Designing a minibinder against a DUF222 domain-containing protein

The target is a DUF222 domain-containing protein from Mycobacteriaceae.

Target sequence: MATDRATIRTAYAALADALATVNSLDYTALPIEVLLELQSQRETMKCAAEAVDHQILAAAQTQATAKEIGAKDWPEVLHVRLRISREEARRRVRDTDNLGPRSAITGEALGPVWELVAAALAEGAINTEHVAVITNFFT

Starting minibinder sequence: MSKIERQIEAAKAVVRRIKEAGGKDKELFKFYVKMLKQILIDIFADSDLTWEEKMKLIKRLKKEYKSR

Computed backbone of the complex, before any changes:
């Protein structure tokens, strides 16, 4: 069952508020071990946020081809809209293809092609550098 | 035998079983490939290994995996 637009909007507003809060904090008085723990927590959240990107891009790809929205391919769509390098755009598209949700022609939900890697990234146990090495291992 | 050496020998055994199963037993092949993927994940998640040690292990395993 699809999440309605109002629910998504509320969740993203709450996330934006939380990010503004942590950006406003003064970290200079914290001991080093606490600072390093916060770095680890932030890295875990960064890795988990990749799963959100994969879901959004996979959904977009089911609704249109890149050509229908005026680009030669999906990396070009991301390159232009997000102002990221072409290489980063290609990485995000590749990671979405490998780690993102899929659907069978029948409409049945399929797990990611690389289900174990997708789960590990979403948990923050590995990061996108590790994903690249692992997926390249098998090519 | 050190932890690293045990890890590499276990991973090499999985690679050998992948090669033995290839073209013969589709379900067994899938099983061992899944095991190898988990081993690679565990290598990167391991806090006891440096990045250099992790990359050395992966390079040696990839050489084994691609050999015939």
């Amino acid at each position: 069952m699809a999440t309605d637009r109002a629910t998504i909007r509320t969740a993203y507003a709450a996330l934006a508020d939380a990010l503004a809060t942590v950006n406003s904090l003064d970290y200079t008085a914290l001991p080093i071990e606490v600072l390093l723990e916060l770095q680890s927590q932030r890295e875990t959240m960064k890795c988990a946020a990749e799963a959100v990107d994969h879901q959004i891009l996979a959904a977009a790809q089911t609704q249109a081809t890149a050509k229908e929205i005026g680009a030669k391919d999906w990396p070009e769509v991301l390159h232009v809209r997000l102002r990221i390098s072409r290489e980063e755009a290609r990485r995000r598209v590749r990671d979405t293809d490998n780690l993102g949700p899929r659907s069978a022609i029948t409409g049945e939900a399929l797990g990611p092609v690389w289900e174990l890697v997708a789960a590990a990234l979403a948990e923050g146990a590995i990061n996108t550098e590790h994903v690249a090495v692992i997926t390249n291992f098998f090519t | 035998m050190s932890k690293i050496e045990r890890q590499i020998e276990a991973a090499k055994a999985v690679v050998r079983r992948i090669k033995e199963a290839g073209g013969k037993d589709k379900e067994l092949f899938k099983f061992y490939v899944k095991m190898l993927k988990q081993i690679l994940i565990d290598i990167f998640a391991d806090s006891d290994l440096t990045w250099e040690e992790k990359m050395k292990l992966i390079k040696r395993l990839k050489k084994e995996y691609k050999s015939r």

All structures and binding effects described here are predicted by computation, and none is measured in a laboratory.

Round 1. What do Trp51Ser and Lys62Leu, both in the binder's third helix, do to the starting design? Prediction: binding is much weaker. Trp51 packs against the target's His130, whereas the small serine makes no lasting contact. Leu62 still lies against target Phe137 but lacks the lysine's hydrogen bond to the backbone of Asn136. Either loss could matter. The starting design remains the parent sequence, the best so far and the basis for the next change.

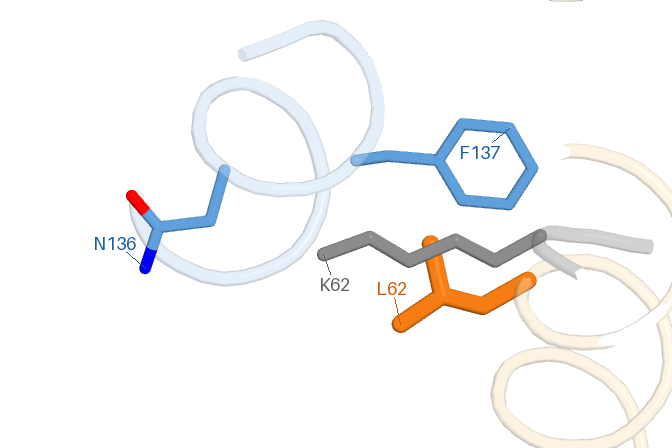
Lys62Leu beside target Asn136 and Phe137, with the old side chain in gray, the new one in orange and target residues in blue. Throughout, dashed lines are the polar contacts of just the one model drawn; the discussion ignores those that don't recur across predictions.

Round 2. How does Lys37His, in the second helix, affect the design? Prediction: it binds better. The lysine touches target Trp114 and Phe138, while the histidine touches Trp114 and Val117. A compact ring may suit this largely nonpolar patch better than a long, charged chain. Nearby, binder Lys34 gains contact with target Glu115, and binder Leu40 loses contact with Phe138. His37 joins the parent sequence.

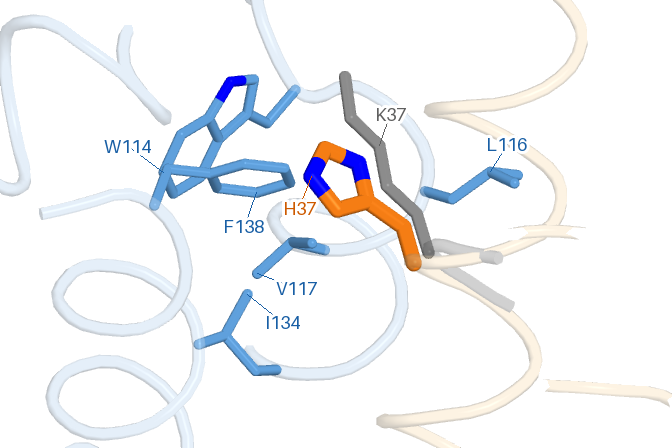
Lys37His with target Trp114, Leu116, Val117, Ile134 and Phe138.

Round 3. What follows from Ala45Ile, further along the second helix? Prediction: a gain in binding. Alanine only grazes the target's loop residue Ala125, and the larger isoleucine settles against it, plausibly covering more nonpolar surface. Binder Ile18 also comes into contact with target Phe138. Ile45 is carried forward.

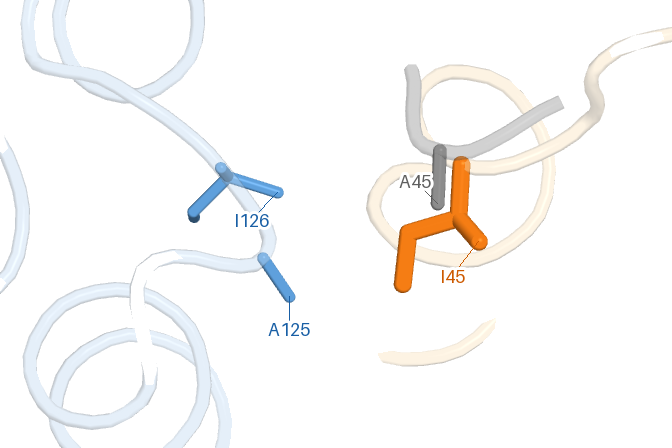
Ala45Ile near target Ala125 and Ile126.

Round 4. What is the effect of Met55Gln in the third helix? Prediction: the change is deleterious. Methionine rests on target Val133, which glutamine hardly reaches. The side chains are similar in length, so the likely cause is chemistry: a polar amide is a poor partner for a valine. The parent sequence keeps Met55.

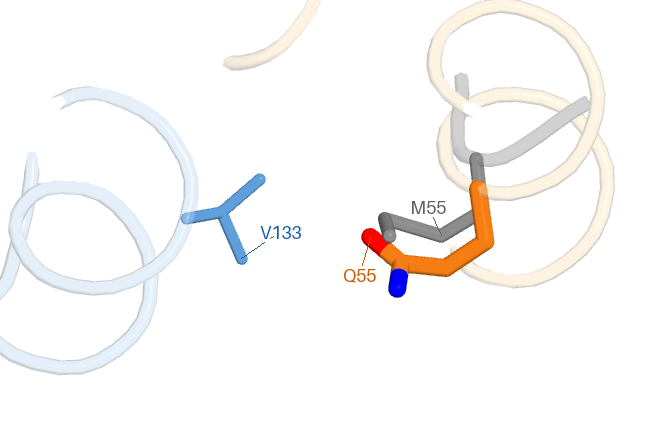
Met55Gln next to target Val133.

Round 5. How does the binder fare with Ile45Phe in the second helix and Lys62Gln in the third? Prediction: binding is about the same. Phenylalanine meets target Ala125 as isoleucine does. Gln62 keeps the packing against target Phe137, and its hydrogen bond goes to that residue's backbone in place of Asn136. Each replacement seems to fill its predecessor's role, though opposing effects could also cancel. Neither is kept.

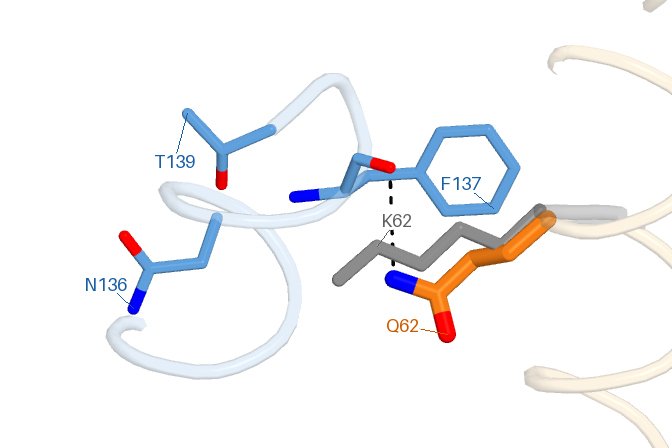
Lys62Gln with target Asn136, Phe137 and Thr139.

Round 6. What happens with Phe44His in the second helix? Prediction: binding is weaker. Both rings contact target His130, Val133 and Ile134. Elsewhere, binder His37 gains contact with target Phe138 as binder Ile18 loses it. The contacts alone do not explain the result, but histidine's polar ring may be less at home against valine and isoleucine. Phe44 stays.

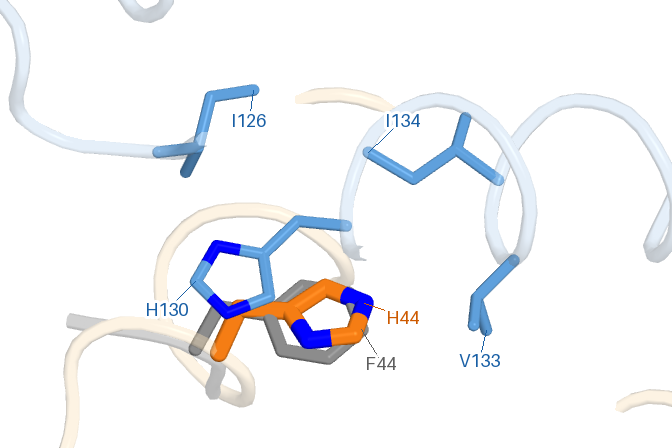
Phe44His among target Ile126, His130, Val133 and Ile134.

Round 7. What comes of Gln7Tyr in the first helix together with Phe44Leu in the second? Prediction: binding is stronger. Neither residue at position 7 holds a contact with the target. Leu44 keeps target His130 and Ile134 but gives up Val133, which binder Trp51 now reaches. Binder His37 and Leu40 both gain target Phe138, while binder Ile18 leaves it and Ile45 leaves Ala125. A smaller nonpolar side chain at 44 may let the helices seat differently, although a contribution from Tyr7 cannot be excluded. Both changes enter the parent sequence.

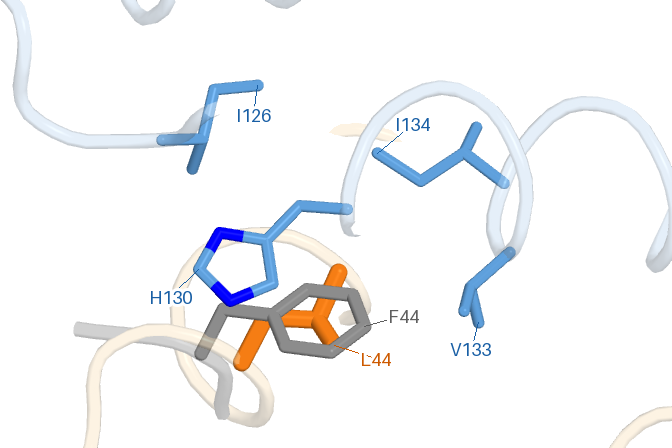
Phe44Leu among target Ile126, His130, Val133 and Ile134.

Round 8. What do Glu9Ala in the first helix and Phe29Tyr in the second do? Prediction: the pair is neutral. Neither position is in sustained contact with the target before or after, which probably explains why removing a charge and adding a hydroxyl make little difference. The parent sequence is unchanged.

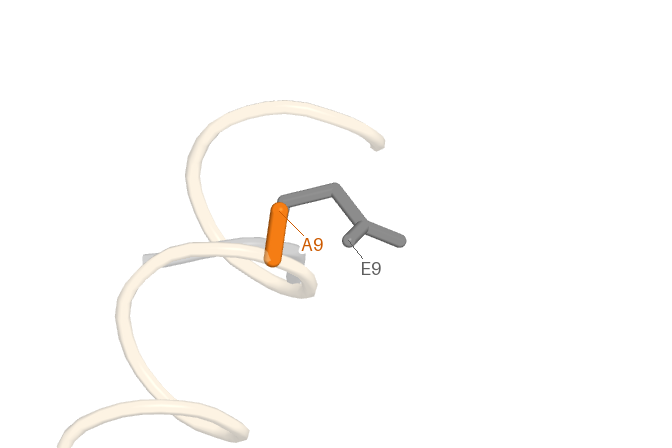
Glu9Ala, with no target residue near enough to be drawn.

Round 9. How do Lys34Leu and Leu44Asn, both in the second helix, affect binding? Prediction: a large loss. In the parent sequence, Lys34 lies against target Glu115 and Leu116 and forms a salt bridge with the glutamate. Leucine keeps the packing but cannot pair with the charge. The polar Asn44 retains target His130 and loses Ile134, and binder Trp51 loses a contact with target Glu129. The missing salt bridge and reduced nonpolar packing may both contribute. The pair is discarded.

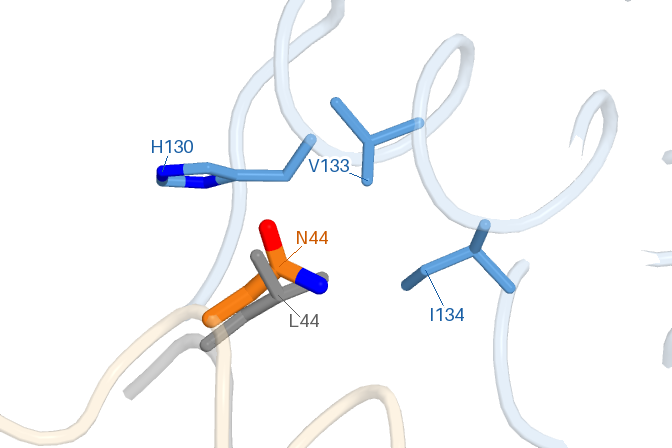
Leu44Asn beside target His130, Val133 and Ile134.

Round 10. What does Tyr65Ile do near the end of the third helix? Prediction: the design binds worse. Tyrosine spans target Phe137 and Phe138, whereas isoleucine reaches only Phe137. Binder Lys62 gains a hydrogen bond to the backbone of target Thr139, apparently too little to compensate. Nonpolar character alone seems insufficient here without the reach of the ring. Tyr65 is retained.

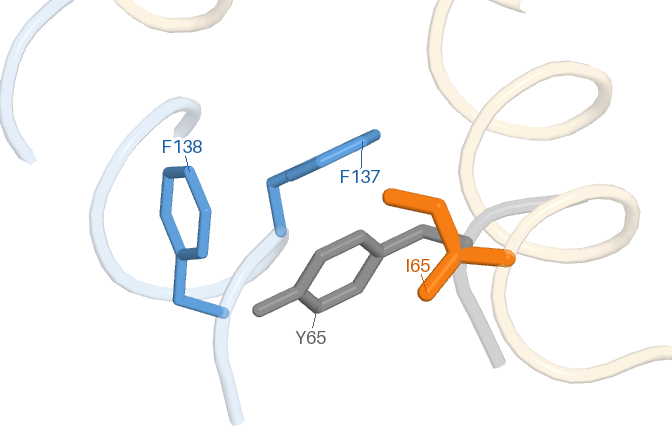
Tyr65Ile with target Phe137 and Phe138.

Round 11. What about Tyr65Glu at the same position? Prediction: a loss of binding. Glutamate loses target Phe138 and only brushes Phe137, and a carboxylate offers little to either nonpolar ring. The hydrogen bond from binder Lys62 to the Thr139 backbone appears again. Both replacements of Tyr65 give up Phe138, suggesting that covering the two target rings matters. The tyrosine stays in the parent sequence.

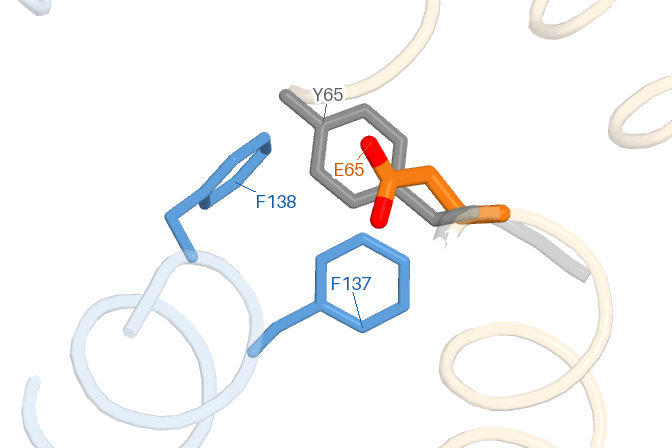
Tyr65Glu with target Phe137 and Phe138.

Round 12. How does Leu61Ile in the third helix compare? Prediction: binding is essentially unchanged. Both side chains sit against target Phe137. They share the same size and nonpolar character, and this site appears indifferent to where the chain branches. Leu61 remains.

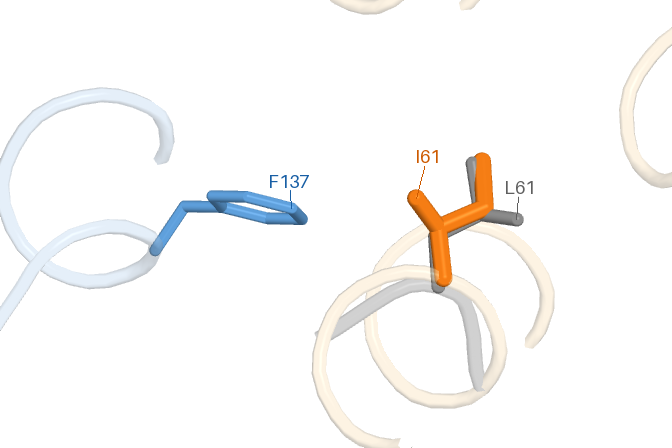
Leu61Ile next to target Phe137.

Round 13. What results from Lys34Trp and Leu44Ser in the second helix? Prediction: the combination is deleterious. Trp34 touches target Leu116 but loses both the packing and the salt bridge with Glu115. Ser44 keeps target His130 and loses Ile134. As in round 9, a charge pair and a nonpolar contact disappear together, so their shares cannot be separated. Neither change is adopted.

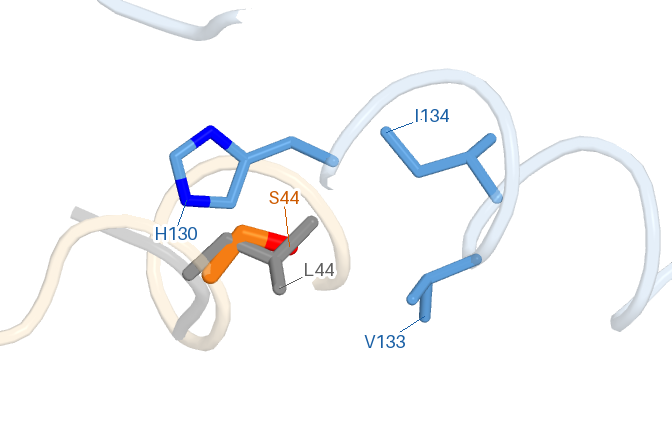
Leu44Ser beside target His130, Val133 and Ile134.

Round 14. What does Lys34Arg do by itself? Prediction: neither a gain nor a loss. Arginine preserves the packing on target Glu115 and Leu116 and the salt bridge to Glu115, while binder Gln38 picks up Leu116. Either long, positively charged side chain appears to serve, with its stem against the leucine and its tip at the glutamate. The parent sequence keeps Lys34.

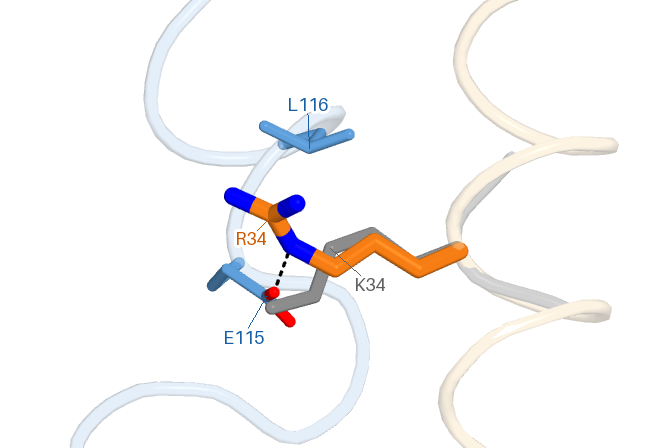
Lys34Arg with target Glu115 and Leu116.

Round 15. How does the design respond to Leu40Phe in the second helix? Prediction: it binds about as well as before. Leucine contacts target Ile134, Phe137 and Phe138, and phenylalanine keeps Ile134 and Phe137. Its broader nonpolar surface may offset the loss of Phe138. Leu40 is left in place.

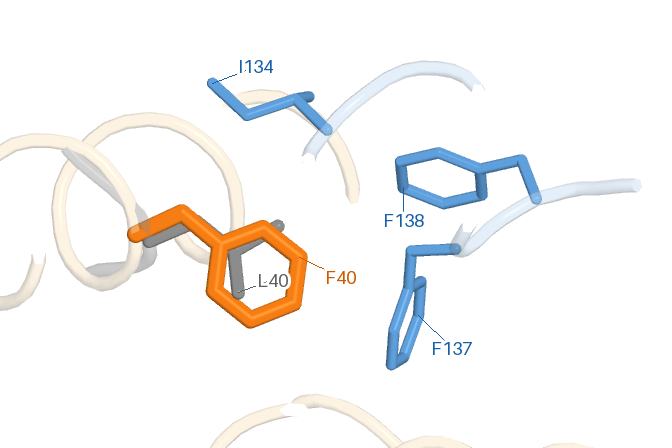
Leu40Phe among target Ile134, Phe137 and Phe138.

Round 16. What is the effect of Leu36Phe in the second helix with Trp51Gln in the third? Prediction: the design binds far worse. Phe36 keeps the leucine's contacts with target Phe137 and Phe138, and binder Gln38 gains target Leu116. Gln51, however, holds none of the tryptophan's contacts with target Glu129, His130 and Val133. Round 1 also pairs the removal of Trp51 with a large predicted loss, making this the likelier cause, although neither round changes it alone. The parent sequence stands.

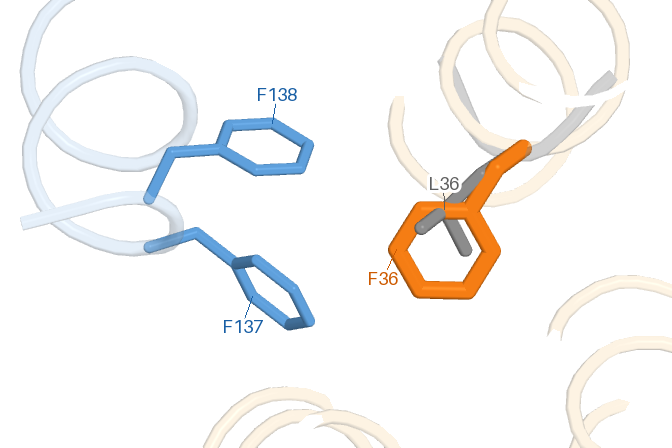
Leu36Phe with target Phe137 and Phe138.

Round 17. What happens when Leu40Lys in the second helix is combined with Leu61Phe in the third? Prediction: binding is much weaker. Lys40 touches target Ile134 and Phe137 and hydrogen bonds to the Ile134 backbone, but loses Phe138. Phe61 scarcely meets Phe137. The surroundings shift too: binder Phe29 and Val33 replace Leu36 and His37 on target Phe138, His37 gains Ile134, and Trp51 loses Val133. A charge in this nonpolar patch, an ill-fitting ring at 61, or both may be disturbing the fit. Both changes are dropped.

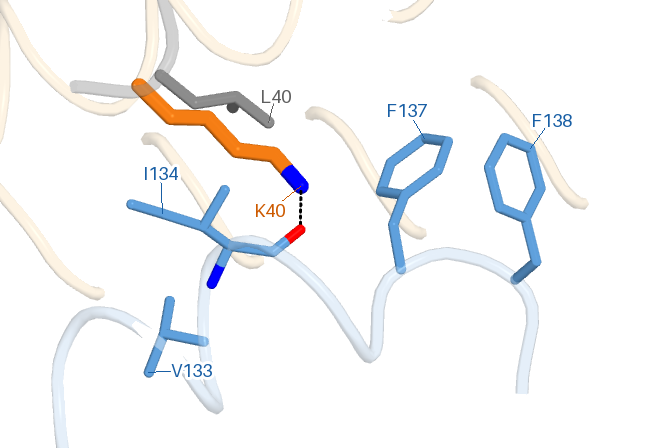
Leu40Lys among target Val133, Ile134, Phe137 and Phe138.

Round 18. How do Leu36Trp in the second helix and Lys66His at the end of the third fare? Prediction: binding is weaker. Trp36 keeps the contacts with target Phe137 and Phe138. His66 keeps the lysine's hydrogen bond to the backbone of target Thr139 and adds another to that of Phe137. These contacts do not account for the loss, though tryptophan's bulk or the removal of the lysine's charge might. Neither change is carried forward.

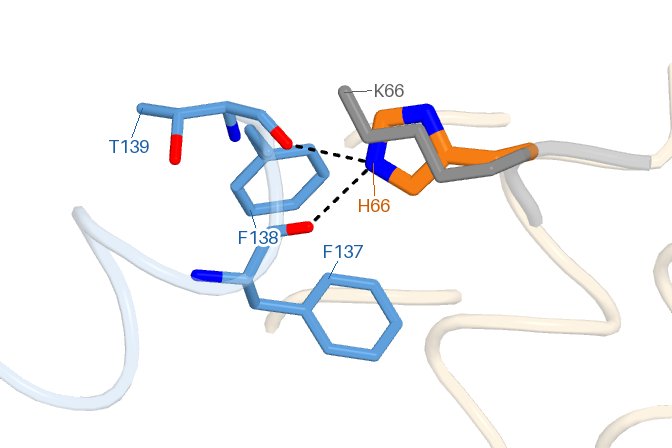
Lys66His with target Phe137, Phe138 and Thr139.

The best design overall is the parent sequence from round 7, carrying Gln7Tyr, Lys37His, Phe44Leu and Ala45Ile. It is predicted to bind far better than the starting design, and its interface is modelled with confidence.

Final sequence: MSKIERYIEAAKAVVRRIKEAGGKDKELFKFYVKMLHQILIDILIDSDLTWEEKMKLIKRLKKEYKSR

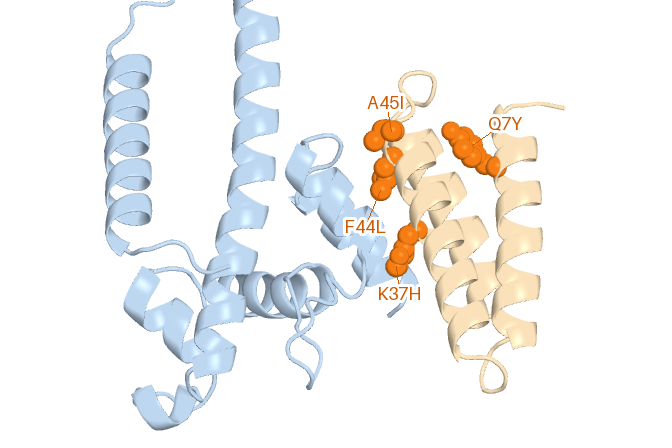
The final complex, with the target in pale blue, the binder in pale orange and the side chains that differ from the start as orange spheres.

What does this target want from a binder? The predictions favor mostly nonpolar side chains along the binder's second and third helices. Around target Ile134, Phe137 and Phe138, they favor leucine at binder position 36, leucine or phenylalanine at 40, leucine or isoleucine at 61, and tyrosine at 65, where the ring spans both target phenylalanines. Around target His130, Val133 and Ile134, they favor a nonpolar residue at 44, with leucine in the best design, a broad tryptophan at 51 and methionine at 55. Binder Ile41 and Ile58 add further packing but are never varied.

Near target Trp114 and Val117, histidine at binder position 37 is favored over lysine. Isoleucine at 45 gives a predicted gain when introduced, although its contact with target Ala125 does not persist in the final design. The polar contacts worth keeping appear to be a lysine or arginine at 34 facing target Glu115, and hydrogen bond donors at 62 and 66 facing the target backbone from Asn136 to Thr139.

The predictions argue against polar replacements at 44 and 55, and against trading Tyr65 for isoleucine or glutamate. With less certainty, because the evidence comes from paired changes, they also disfavor removing Trp51 or the positive charge at 34, placing lysine at 40, and introducing bulky rings at 36 or 61. An added hydrogen bond is no assurance of stronger predicted binding, especially when nonpolar packing is lost alongside it.